Design review of a nanobody against a bacterial nucleotidyltransferase domain

The binder covers a helical face of a bacterial nucleotidyltransferase domain-containing protein, along with the neighbouring strands and loops. This surface offers aromatic and aliphatic side chains, strand backbone and a cluster of aspartates. All structures and outcomes here are a structural model's predictions, plausible but untested by experiment.

Target sequence: MPEIVEKIKTDLKKSLDKIYADKLKRLILFGSYARGDARSDSDMDFLVVLDIKDSELNVYDEISRMNDDVYDLVLEHEVTISVVPISEEKYQYSIMPFIVNARNEGIAA

Starting nanobody: QVQLQQSGGGLVQAGGSLRLSCAASGRTSRIRVMGWFRQAPGKEREFVGGIIFIIDTPTYADSVRGRFTISRDDAKATVYLQMNSLKPEDTAVYYCATFRSILGFGKEDSYDIWGQGTQVTVSS

This is the structural model for those sequences.
């Protein structure tokens, strides 16, 4: 679904730019949609890379901050969207498999 | 479908410890988050802490940070809440809950699968 994926990438980027402004460093599509093997019940997974110190980044708080805007996109496009906030430091240097995969296979929005 | 079975809990003196368990059964491979909530008498249910499995680093409410620890045993499909340095204000019914999306993590009304609840009572 290339057209819907591009639309969602654009709309999500817009929404997150309003929330985070210059703290939004990257928005990266990863997982099955980035690989091209998504099924109808697959989540569209996005890595939200923030200019927030890793020690100060609370995943619960950041997901809560994004929730309403992301839910609006889920309803509009009828695709399940998930957002995973991480620090710039963790994105650049972590060896966690999903982050390594996002660096290698991810599609910037 | 997924079912959650809780165990643990009970009565403990202030300063003591308890460990709660939340065992998942059914289609557990589709679970992406697990949350712990609690409800004291006459109060609204509140988020205690939770884990997004892909991140594998738990998040905690400020009121329990440093005292409570979440851990997993993937082989048993079980998540634990280790509660140390318990205080009377920790007295509540504790619930584990899950759903199939990361979106809504920590928001009570986003969770659609709940354990049965476990009473924790901390006496002074």

Numbering is sequential along each chain. Every swap is in the binder, and each trial is compared with the baseline, the best design up to that point.

The first trial, L103V/F105N, changes two CDR3 residues: L103 rests on target N67, V70 and Y71, and F105 on target Y60 and I63. The change is predicted to hurt binding badly. The variant has no reliable docked position, perhaps because both swaps remove nonpolar surface from the helical face.

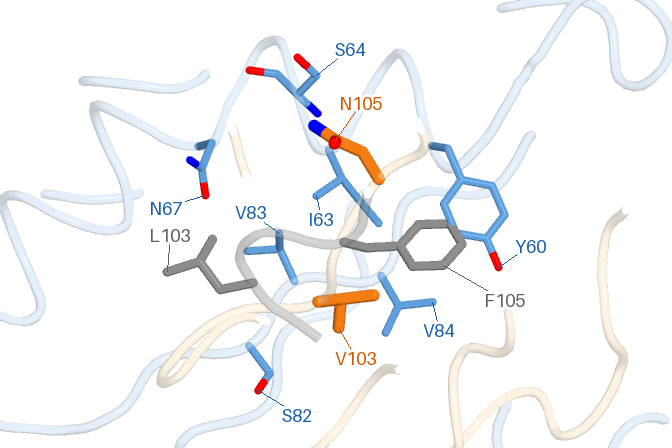
L103V/F105N near target Y60, I63 and N67, with old side chains gray, new ones orange and target residues blue. These views use one predicted model apiece and draw its polar contacts as dashes; only those that persist from model to model count as bonds in the text.

Next is I102T/G106N in CDR3, where I102 lies against target S82 and G106 grazes target Y60. The result is a tighter predicted binder and becomes the baseline. T102 hydrogen-bonds to target S82 through its backbone and also bonds to the backbone of V83, while N106 only brushes target S64. Threonine keeps isoleucine's branched shape but adds a hydroxyl, which plausibly suits a strand edge, though this pair cannot assign credit. Binder I52 also replaces F47 against target Y60.

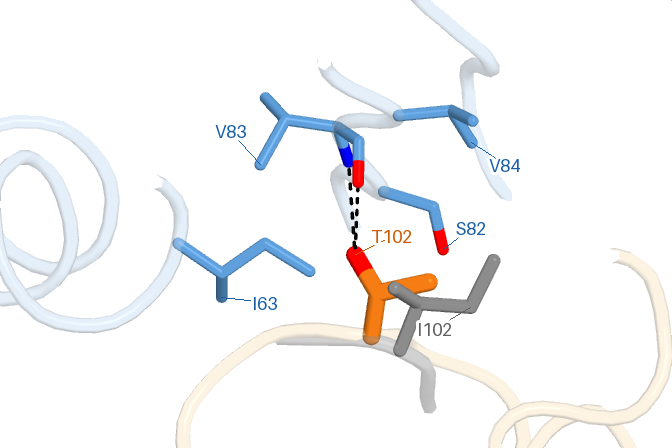
I102T beside target S82, V83 and V84.

G50R/L103M alters a CDR2 glycine that skims target Y60 and the leucine touching target V70. Compared with the baseline, it produces far looser predicted binding. No dependable pose emerges. Arginine may not fit the glycine's space, or flexible methionine may pack less well than leucine.

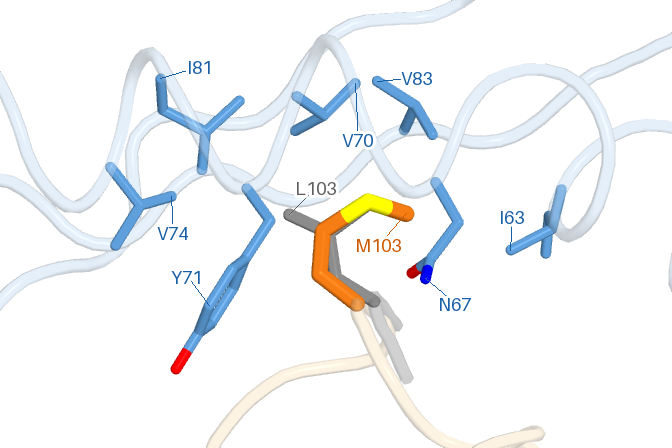
L103M among target N67, V70 and Y71.

F53P replaces a CDR2 residue with no consistent target contact. The variant looks like a better binder in the model and is carried forward. Proline makes no lasting contact either, so the contacts do not explain the gain; it may stiffen the loop in a useful shape.

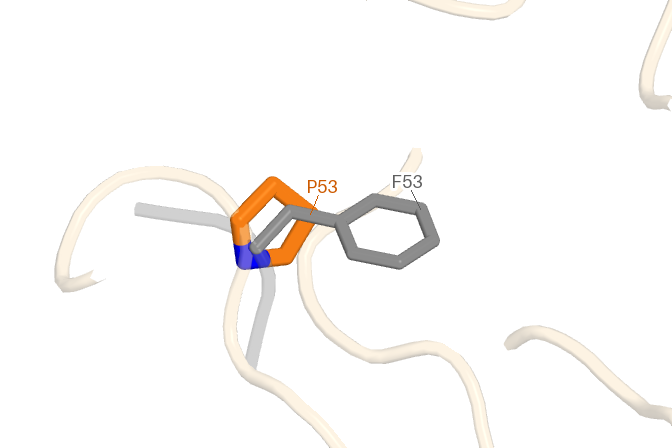
F53P, with no target residue near enough to be drawn.

In I52Y/L103W, the old CDR2 isoleucine leans on target Y60 and shares a backbone hydrogen bond with it, while L103 meets target N67 and V70. The variant is expected to bind much more weakly than the baseline. The model cannot place it with confidence, and either large ring could be crowding the helix.

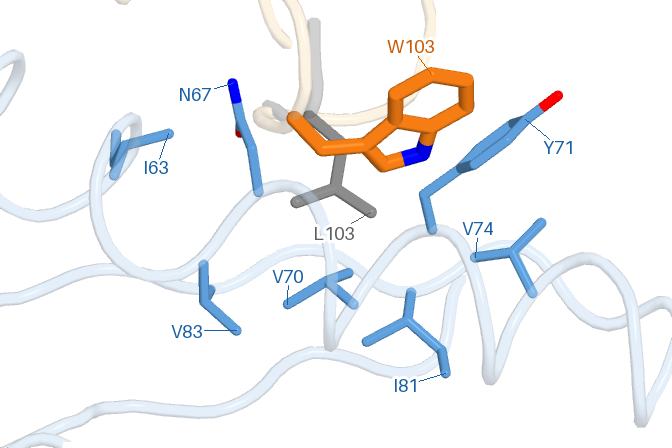
L103W among target N67, V70 and Y71.

I54F/F105L changes the CDR2 residue against target F30 and F98, and the phenylalanine against target Y60 and I63. This is expected to hurt binding greatly. F54 keeps both partners and adds target V84, while L105 retains Y60 but loses I63. Leucine may be too small there, though F54 could also be a poor fit.

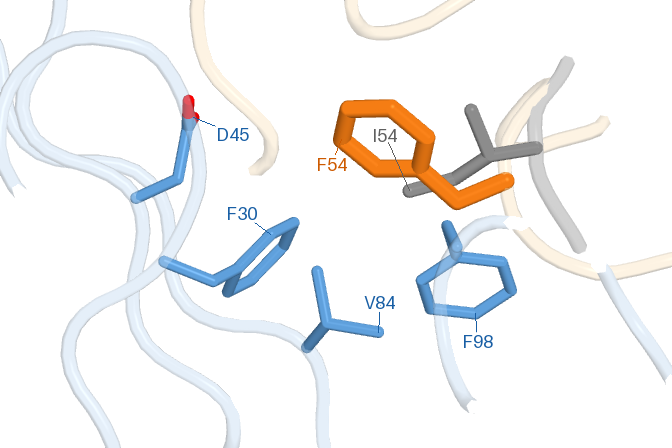
I54F beside target F30, V84 and F98.

I55S/F105R is evaluated next. CDR2's I55 sits on target V59 and V84, and F105 on target Y60 and I63. The resulting binder is predicted to be far looser, with no trustworthy pose. Polar and charged side chains probably make poor partners for these largely hydrophobic patches.

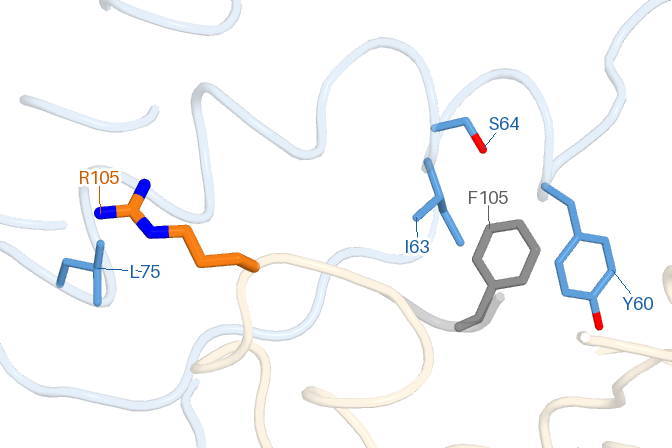
F105R near target Y60 and I63, with the variant laid onto the earlier design's pose.

R30N replaces a CDR1 arginine that forms a salt bridge with target D41 and bonds to its backbone. It produces roughly equivalent predicted binding, and the baseline stands. N30 hardly reaches D41, while binder L103 picks up target Y71. The salt bridge seems dispensable, perhaps because binder R27 also pairs with D41.

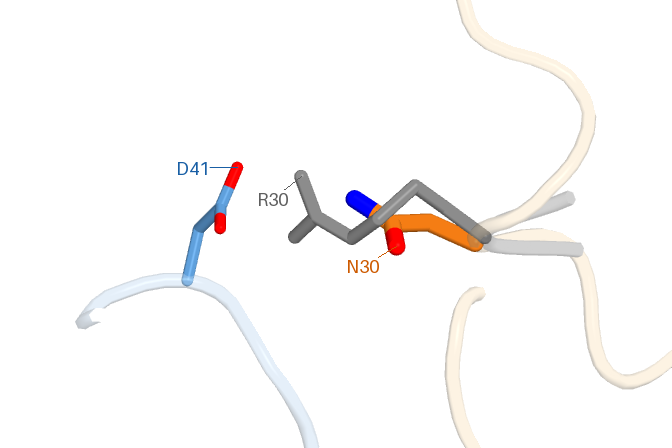
R30N beside target D41.

R27G/G104P changes that other CDR1 arginine, which pairs with target D41 but lies near the positive target R39, and a CDR3 glycine whose backbone bonds to target N67. The variant looks like a much worse binder in the model. G27 loses contact, P104 presses on N67 without the hydrogen bond, and binder L103 gains target I63 and V83. Proline lacks a backbone NH and restricts the loop, a plausible but unisolated cause.

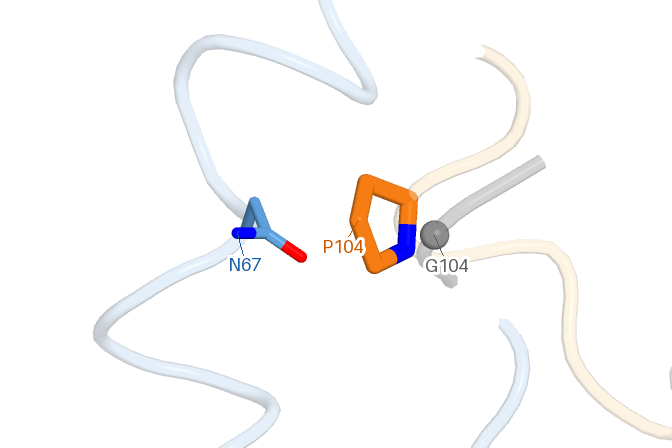
G104P beside target N67.

S101Y/T102E alters the CDR3 stretch along the target strand, where S101 bonds to the backbone of target I81, and T102 to target S82 and V83. Binding is predicted to be far weaker, and no convincing pose is found. A bulky ring and a long acidic side chain may leave too little room for this close approach.

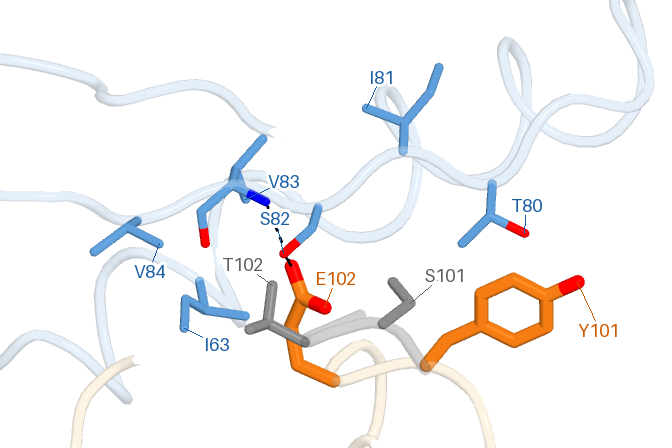
S101Y/T102E along target I81, S82 and V83.

T102I restores the starting residue in place of the threonine bonded to target S82 and V83. The change is predicted to hurt binding sharply. I102 touches both residues but makes neither hydrogen bond. This lone swap isolates the value of threonine and suggests that the strand favors polar pairing over packing alone.

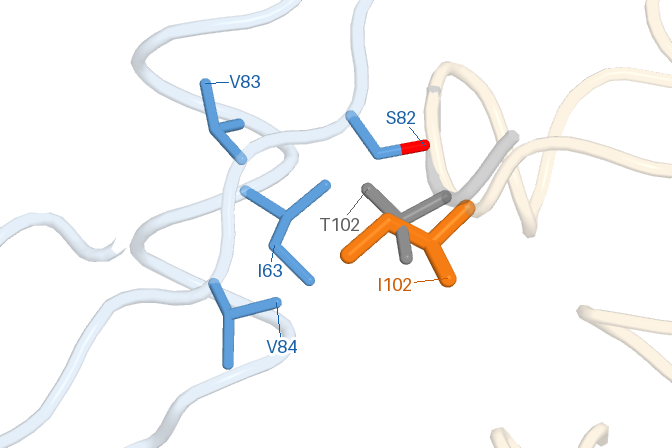
T102I beside target S82 and V83.

Under evaluation in R32L/I52V are a CDR1 arginine bridging to target D43 and D45, and the isoleucine on target Y60. The result is a far looser predicted binder. V52 preserves both the packing and the backbone bond, whereas L32 merely grazes the aspartates and target S82. Binder R30 also loses its salt bridge to target D41. Lost charge pairing is the likelier explanation.

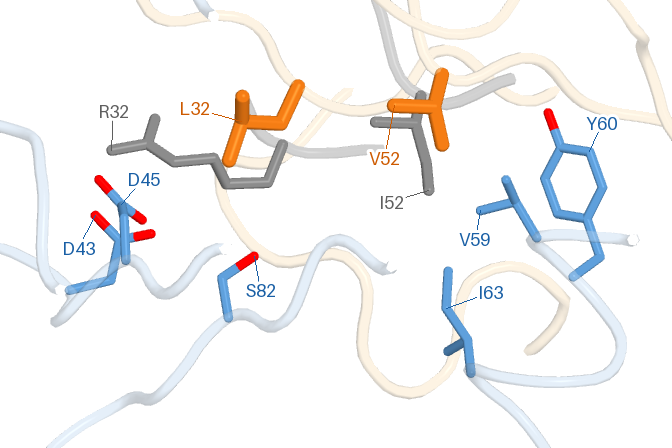
R32L/I52V near target D43, D45 and Y60.

R27K changes only the arginine near target R39 and D41. It yields about the same predicted binding and is not kept. K27 holds no stable contact, and binder L103 gains target Y71. Losing attraction and repulsion together may even out, which points toward G104P as the costlier half of R27G/G104P.

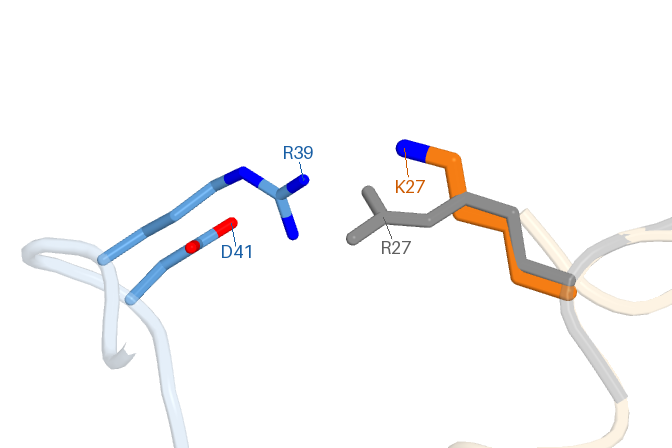
R27K near target R39 and D41.

I54L/F99Q combines the residue on target F30 and F98 with a CDR3 phenylalanine that has no regular target contact. The variant looks like a better binder in the model and becomes the baseline. L54 keeps both aromatic partners, and Q99 still has no steady partner. Binder R100 gains a salt bridge to target D43 and a backbone bond to S82, and binder L103 reaches target Y71. CDR3 may be settling more favorably, but neither swap can be credited alone.

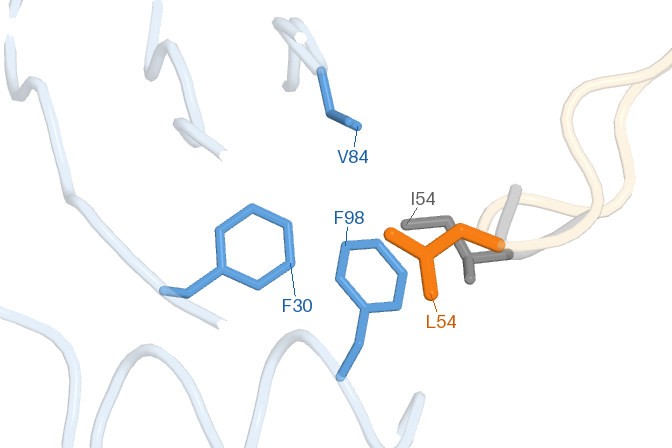
I54L beside target F30, V84 and F98.

In I55V/L103R, I55 starts against target V59 and F98, and L103 against target N67, V70 and Y71. The variant is predicted to show much weaker binding than the baseline. V55 only skims its neighbours and R103 loses N67, although binder R30 gains a salt bridge to target D43. Thinner packing and a charge beside nonpolar V70 could both contribute.

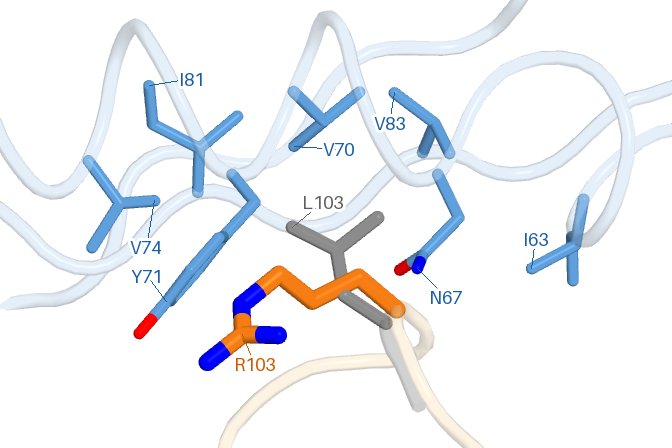
L103R among target N67, V70 and Y71.

T57S/F105A changes a CDR2 threonine with a backbone bond to target Y60, and the ring on target Y60 and I63. A large loss of binding is predicted. S57 gives up its bond and just brushes target V59, while A105 keeps only Y60. Binder I51 takes over I52's backbone bond to Y60, and binder R100 loses its bond to target S82. As with leucine, a smaller residue at 105 probably leaves I63 uncovered.

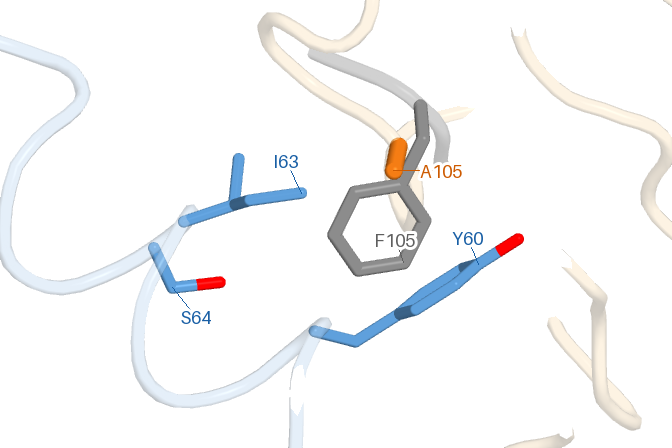
F105A near target Y60, I63 and S64.

I55S/L103V again changes the isoleucine on target V59 and F98 and the leucine on target N67, V70 and Y71. The resulting binder is predicted to be looser, though less drastically, and the baseline stays. V103 keeps all its partners, but S55 leaves its hydrophobic patch and only grazes target Y60, the likelier cost. Binder R30 and S110 gain polar contacts with target D43 and Y71, respectively. Both swaps fare worse when paired with changes at F105, which implicates that position, although the baselines differ.

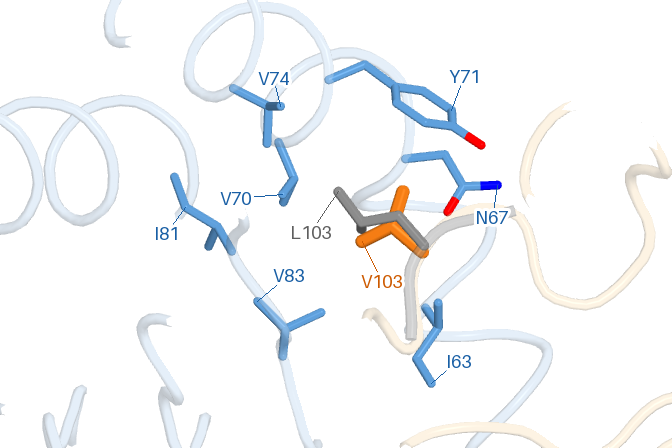
L103V among target N67, V70 and Y71.

The best design carries F53P/I54L/F99Q/I102T/G106N. It is predicted to bind far better than the start, with a confidently modelled interface.

Final nanobody: QVQLQQSGGGLVQAGGSLRLSCAASGRTSRIRVMGWFRQAPGKEREFVGGIIPLIDTPTYADSVRGRFTISRDDAKATVYLQMNSLKPEDTAVYYCATQRSTLGFNKEDSYDIWGQGTQVTVSS

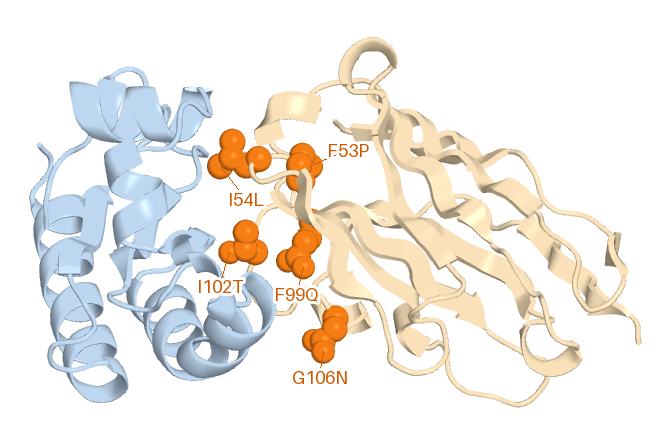
The final complex, with the target pale blue, the binder pale orange and side chains that differ from the start as orange spheres.

On the target's helical face, the predictions favor binder F105 over Y60 and I63, L103 against N67, V70 and Y71, and G104 bonding to N67. In CDR2 they favor aliphatic side chains: I52 on target Y60, L54 on target F30 and F98, and I55 on target V59 and F98. Binder T57 adds a backbone bond to Y60, and proline is preferred to phenylalanine at binder position 53.

Along target I81 to V83, they favor small hydroxyl-bearing residues, binder S101 and especially T102. Target D45 and D43 suit arginines at binder positions 32 and 100, while the salt bridges from binder R27 and R30 to target D41 each appear expendable. The changes to avoid are smaller or polar residues at binder positions 55 and 105, bulk at 50, 52, 101 or 103, charge at 102 or 103, proline at 104 and loss of the charge at 32. These warnings come from paired swaps, so they are less certain than the predicted preference for threonine over isoleucine at 102.